Minibinder edits against a DUF222 domain-containing protein

The target was a DUF222 domain-containing protein from Bacteria candidate phyla.

Target sequence: MSAEERRVRWAVTGRTESPRDFRWAEQVARVEDAVVGGDATAMLRTWQAACLEALGSQQWEPMIAVGDAALRVGRATGFTIAFEAKARQAYHVALFRAHKQVSLEGIRRAAGGFDQVGDREVAEQALRLAQGLAERHGLGAPRLP

Starting binder sequence: SIIEIISRAFTRIFFPLLKRLNRLESEGSDDEEIEEVADEIESLIDAAQRYAFKPIDDALEAAIESSKEEE

Predicted structure:
Amino acid sequence: MSAEERRVRWAVTGRTESPRDFRWAEQVARVEDAVVGGDATAMLRTWQAACLEALGSQQWEPMIAVGDAALRVGRATGFTIAFEAKARQAYHVALFRAHKQVSLEGIRRAAGGFDQVGDREVAEQALRLAQGLAERHGLGAPRLP
Amino acid sequence: SIIEIISRAFTRIFFPLLKRLNRLESEGSDDEEIEEVADEIESLIDAAQRYAFKPIDDALEAAIESSKEEE
Repeated sequence: MSAEERRVRWAVTGRTESPRDFRWAEQVARVEDAVVGGDATAMLRTWQAACLEALGSQQWEPMIAVGDAALRVGRATGFTIAFEAKARQAYHVALFRAHKQVSLEGIRRAAGGFDQVGDREVAEQALRLAQGLAERHGLGAPRLP
Repeated sequence: SIIEIISRAFTRIFFPLLKRLNRLESEGSDDEEIEEVADEIESLIDAAQRYAFKPIDDALEAAIESSKEEE
């Protein structure tokens, strides 16, 4: 595909194309296909591949996506405890990446993930971290009375 | 069970570090001190992934294979 064709496709779709963004999103989509297919071995293998790409991306967004995917795989396979452990690991990576990247959205999304797995004390600490980070960087997070 | 222990182990390692990071942010600590802790956490995540993910994956693979053979 030429650079001109790529530029035109971006103009039509409005989507940024980065090889790293494309690879991890493809791998997450393969996890979802495996969930629909109902094959537990395929679900685990595709999840592992997606997680590897997410880790390599150095970004927080893919780690949220693989954490959420782990929870769906756990529900589909019945191995909920094991996949909740994987989700917790993914959400911790997302949380700390988002903090280093000064992303309040990423921290809040990770907190949502911890709440989904019942780790409410961790979620609460994450939300406090977002508040402190916002204050240190002068970001306009709403304050409660 | 061993899966339950592994399931909570990551949180047991990282929750104190999250609280430490939170304390530094709330006290308005130096950027350098906060970055040092964040770098330490990143290093521990890399190490923990090598030791935590593999045992969970091994247990899952074994459990999946066992359920197939019982059918």

All structures and changes in binding were computed rather than measured.

Trial 1 made Glu25Trp+Ile45Asn in the starting binder, the initial reference. Glu25, in the first helix, formed a salt bridge with target Arg136 and a hydrogen bond with His99; Ile45, in the second, lay against target Val93 and Phe96. Computationally, the variant bound less well than the reference. Trp25 kept the hydrogen bond but not the salt bridge, and Asn45 left Phe96. Either the lost charge or the lost hydrophobic cover could have been responsible.

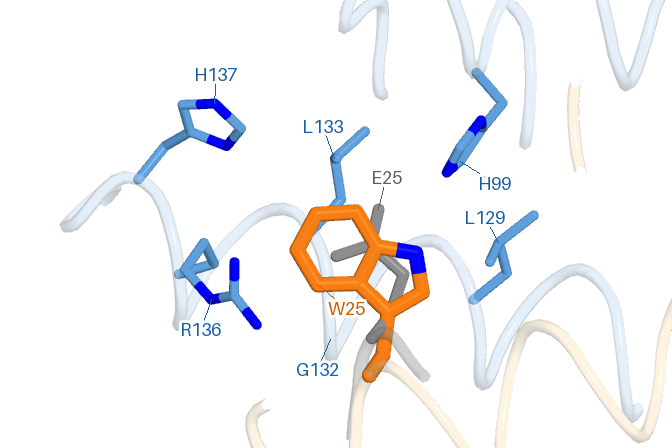
Glu25Trp near target His99 and Arg136, with the old side chain gray, the new one orange and target residues blue. In every panel, a dashed line is a polar contact in that particular model; only those that persist from model to model count as bonds in the text.

Trial 2 was Asn22Leu. Binder Asn22 hydrogen-bonded to the side chain and backbone of target Gln125 and touched Arg128 and Leu129. The predicted verdict was reduced binding. Leucine reached the same residues but has no amide for hydrogen bonding, which probably explained the loss.

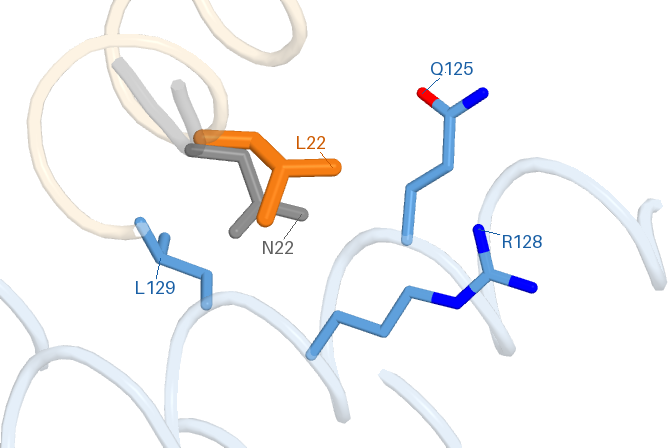
Asn22Leu beside target Gln125, Arg128 and Leu129.

Trial 3, Asp39Gly, replaced a second-helix residue that formed a salt bridge with target Lys100. The variant was predicted to bind less strongly than the reference. Gly39 made no lasting contact, and glycine's flexibility may also have loosened the helix.

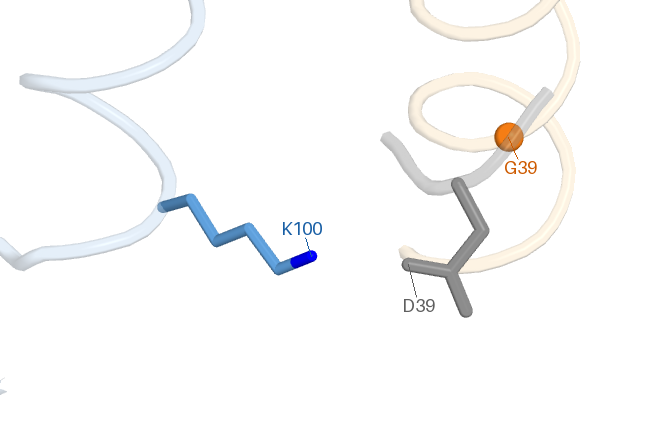
Asp39Gly near target Lys100.

Trial 4 combined Glu4Phe+Phe10Asp in the first helix. Glu4 touched target Ile81, and Phe10 rested on target Gln89 and His92. This variant bound about the same in the model. Phe4 lost contact, while Asp10 stayed on His92 and gained a salt bridge with target Arg88, though close to the like-charged Asp119. Gains and losses may have cancelled, and neither edit was kept.

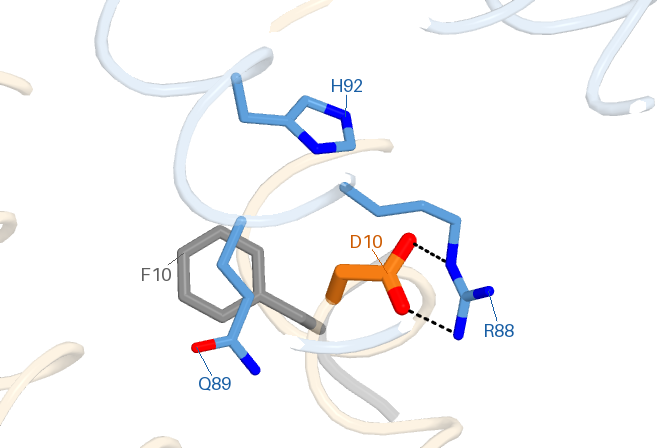
Phe10Asp beside target Arg88, Gln89 and His92.

Trial 5 was Phe10Tyr+Ile41Val, at binder residues touching target Gln89 and His92, and target Phe96, respectively. For predicted binding, the pair was harmful. Both new side chains kept those partners, but binder Leu18 and Ile45 came off Phe96. Poorer packing around that ring was a possible cause, not attributable to either edit alone.

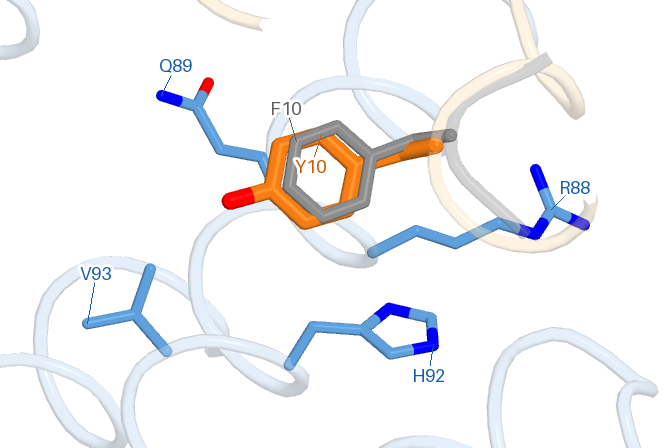
Phe10Tyr beside target Arg88, Gln89, His92 and Val93.

Trial 6 made Leu21Ala+Ile45Tyr. Leu21 covered target Phe96, His99 and Leu129, and Ile45 met target Val93 and Phe96. With these edits introduced, computed binding weakened. Ala21 retained only Phe96, while Tyr45 left that ring and reached target Cys51, Leu55 and Gln89. The new contacts apparently did not make up for those given up.

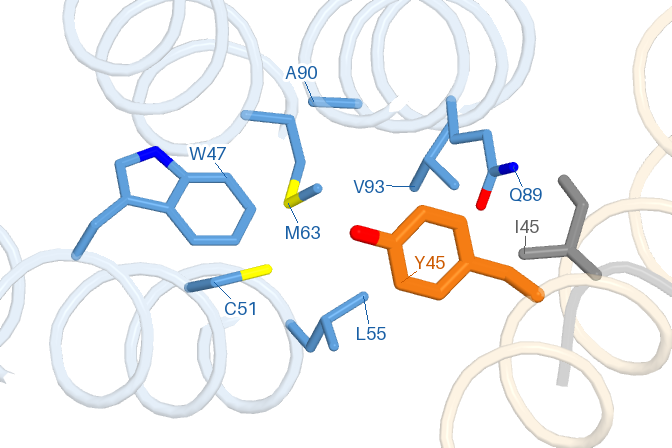
Ile45Tyr among target Cys51, Leu55, Gln89 and Val93.

Trial 7 was Ser7Phe+Glu25Asp. Ser7 touched target Ala85 and hydrogen-bonded to Arg88; Glu25 spanned target His99, Gly132, Leu133 and Arg136. Computationally, the variant compared very unfavorably with the reference. Phe7 lay against Arg88 without the hydrogen bond, the shorter Asp25 held only His99, and binder Phe10 lost its contacts. Added bulk at one site or lost reach at the other may have disturbed the first helix.

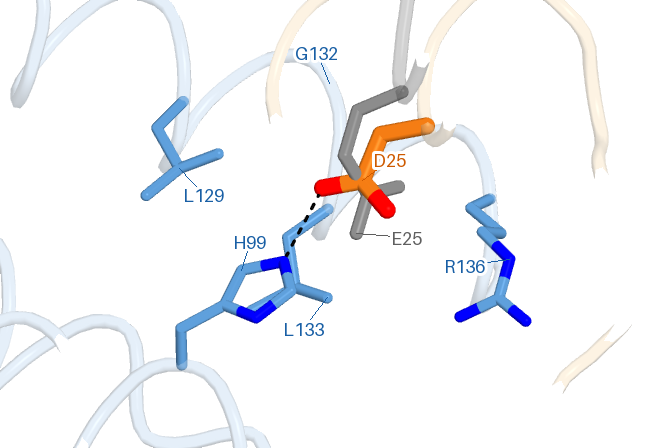
Glu25Asp near target His99, Leu133 and Arg136.

Trial 8, Glu42Asp, shortened a second-helix residue that formed a salt bridge with target Lys100. The model's verdict was essentially unchanged binding. Asp42 kept the bridge, presumably because the flexible lysine could reach either acid. The starting binder remained the reference.

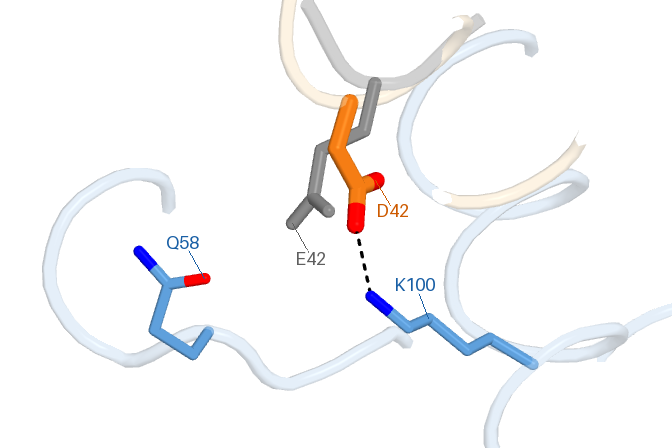
Glu42Asp near target Gln58 and Lys100.

Trial 9 was Phe14Tyr, at a first-helix ring lying against target His92 and Phe96. The variant was predicted to bind more strongly and became the reference. Tyr14 kept only His92. Binder Glu42 gained contact with Phe96 and Ile45 with His92, while Leu18 and Leu21 left Phe96. The hydroxyl made no evident hydrogen bond to the target, so the gain may have come from this repacking.

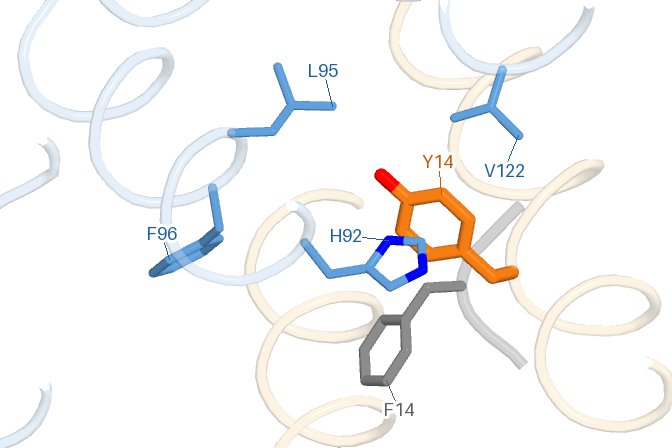
Phe14Tyr beside target His92, Leu95, Phe96 and Val122.

Trial 10 added Thr11Ser+Phe53Ala. Thr11 had no persistent target contact, and Phe53, in the second helix, leaned on target Ala85 and Gln89. This variant bound better in the model, and both edits joined Tyr14 in the reference. Neither new residue touched the target, but binder Asp57 gained a hydrogen bond to target Gln48, binder Glu61 a salt bridge to target Arg45, and binder Ile45 contact with target Val93. Less bulk may have let the second helix settle, though the edits were not tested separately.

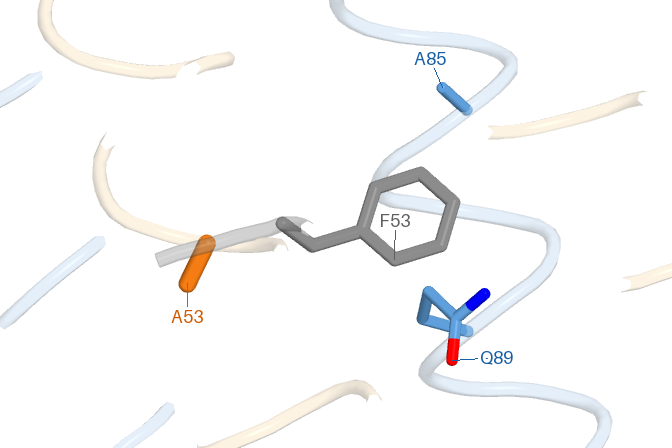
Phe53Ala near target Ala85 and Gln89.

Trial 11 was Leu18Ile, where the binder's leucine nestled against target Leu95, Val122 and Gln125. For predicted binding, the edit was very harmful. Ile18 traded Val122 for Phe96, and binder Phe10 lost target His92. Isoleucine branches closer to the backbone, so this site probably depended on shape as well as hydrophobicity.

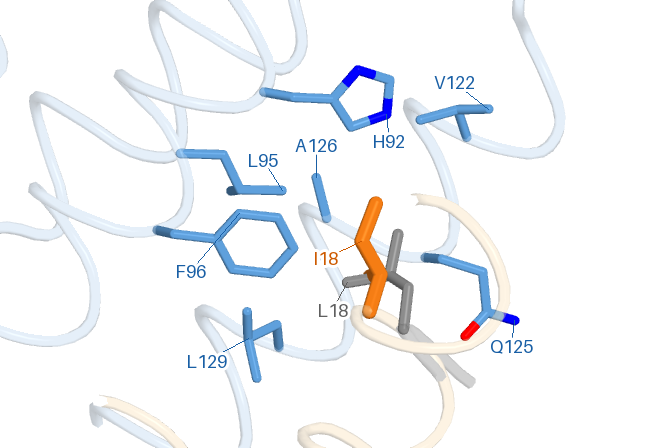
Leu18Ile among target Leu95, Phe96, Val122 and Gln125.

Trial 12 was Ala38Tyr, at a second-helix residue that only grazed target Phe96. With the tyrosine in place, computed binding weakened sharply. Tyr38 lay against target Phe96, His99 and Lys100 and hydrogen-bonded there, but binder Glu25 lost target Leu129 and binder Glu42 lost Phe96. Despite its own contacts, the large ring may have pushed its neighbors out of position.

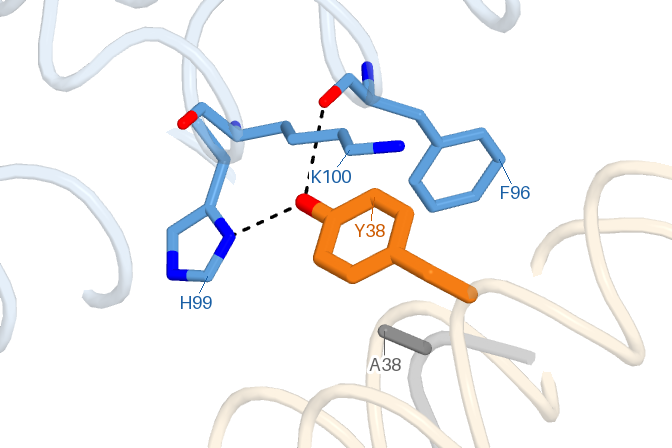
Ala38Tyr beside target Phe96, His99 and Lys100.

Trial 13 made Glu25Asp+Glu61Leu. Glu25 engaged target His99, Leu129 and Arg136, and Glu61 formed a salt bridge with target Arg45. Computationally, the variant bound far less well than the reference. Asp25 kept its hydrogen bond and, this time, the salt bridge, but lost Leu129; Leu61 exchanged its bridge for contact with target Leu44. Shorter reach, lost charge or both may have mattered.

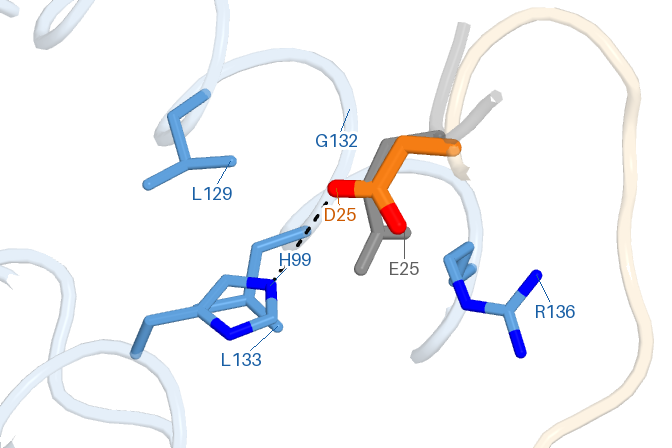
Glu25Asp near target His99, Leu129 and Arg136.

Trial 14 applied Asn22Leu to the current reference, in which Asn22 still hydrogen-bonded to target Gln125. The predicted verdict was greatly reduced binding. Leu22 again made only packing contacts, and binder Lys19 slipped off Gln125. Together with trial 2, this suggested that the amide anchored this part of the helix.

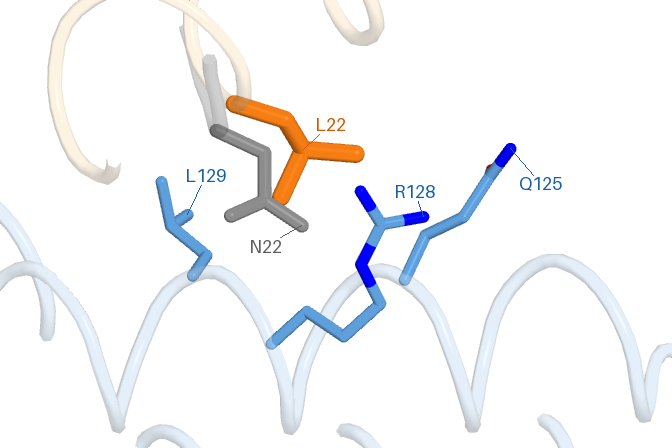
Asn22Leu beside target Gln125, Arg128 and Leu129.

Trial 15, Glu4Arg, reversed the charge of the binder residue touching target Ile81. The variant was predicted to bind less strongly than the reference. Arg4 lost that contact, but so had Phe4 in trial 4 with no net penalty, so this alone was not a convincing explanation. A positive charge at the start of a helix is generally unfavorable and may have contributed.

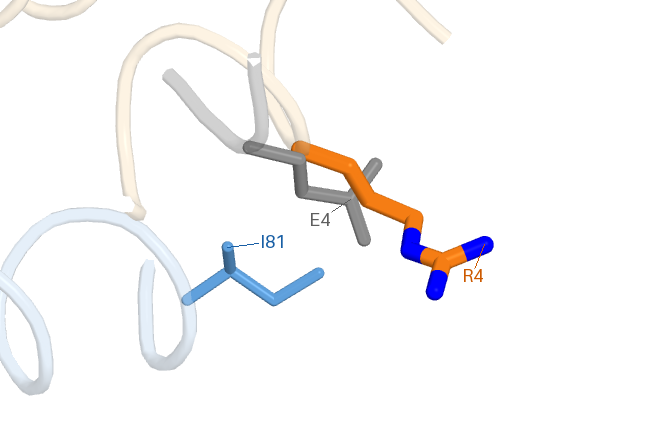
Glu4Arg near target Ile81.

Trial 16 was Ile41Ala, at a binder residue that by then just brushed target Phe96. This variant bound much worse in the model. Ala41 sat against Phe96, so its own contacts did not explain the drop. Isoleucine may have braced the binder's helices against each other, which would also fit the result with valine in trial 5.

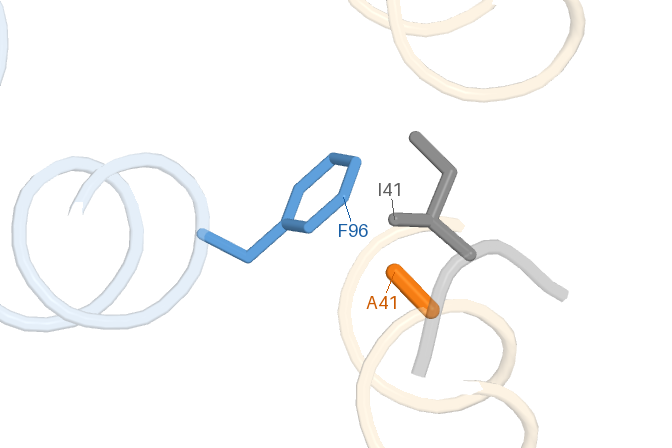
Ile41Ala beside target Phe96.

Trial 17 combined Asn22Leu+Ala53Phe. Asn22 hydrogen-bonded to target Gln125, while Ala53 stood clear of the target. For predicted binding, the combination was strongly detrimental. Leu22 lost Gln125 altogether, and the restored Phe53 touched target Gln89. Asn22Leu alone had already caused a large drop, so this said little about position 53.

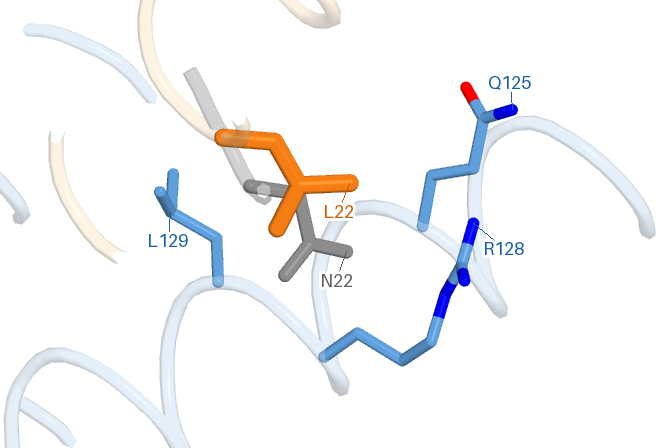
Asn22Leu near target Gln125, Arg128 and Leu129.

Trial 18 was Phe15Ser+Ala38Tyr. Phe15 covered target Glu121, Val122 and Gln125, and Ala38 lay at the edge of target Phe96. With both edits introduced, computed binding fell steeply. Ser15 was out of contact, and Tyr38 repeated its interactions from trial 12. Since the tyrosine alone had been very costly, the effect of losing Phe15 could not be isolated.

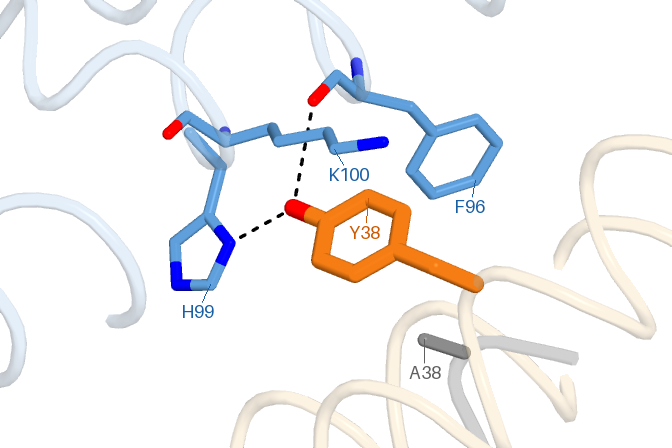
Ala38Tyr beside target Phe96, His99 and Lys100.

The best design overall was the reference from trial 10, carrying Thr11Ser+Phe14Tyr+Phe53Ala. It was predicted to bind far better than the starting binder, with a confidently modelled interface.

Final binder sequence: SIIEIISRAFSRIYFPLLKRLNRLESEGSDDEEIEEVADEIESLIDAAQRYAAKPIDDALEAAIESSKEEE

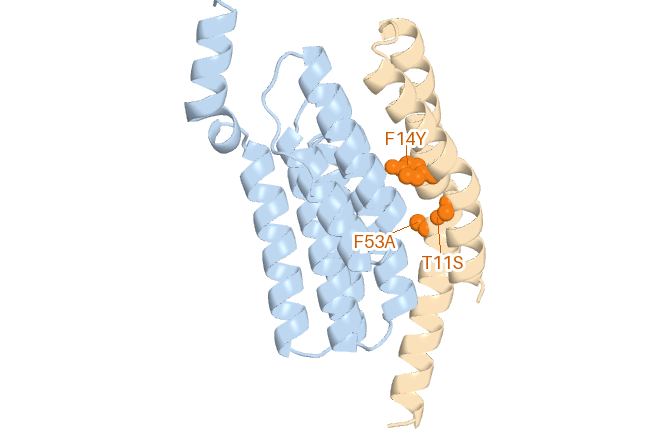
The final complex, with the target pale blue, the binder pale orange and side chains that differ from the start shown as orange spheres.

On the binder's first helix, the predictions favored tyrosine at 14 against target His92, leucine at 18 against target Leu95 and Val122, and asparagine at 22 to hydrogen-bond with target Gln125. With evidence only from paired edits, they also favored large hydrophobic residues at 15 and 21, over target Val122 and Leu129, and glutamate at 25 to span target His99, Leu129 and Arg136.

On the second helix, they favored a small residue at 38 and isoleucine at 41, near target Phe96, while either acid served at 42. Paired edits pointed to isoleucine at 45, alanine at 53 (with serine at 11) and glutamate at 61 facing target Arg45. Binder Leu60 and Ile64 against target Leu44 and Phe79, and binder Asp31 and Asp57 against target Arg136 and Lys86, contributed contacts but were never varied.

The edits to avoid, by these predictions, were arginine at 4, isoleucine at 18, leucine at 22, tyrosine at 38, glycine at 39 and alanine at 41. In the models, this target rewarded well-fitting side chains and intact polar pairings more than added contact.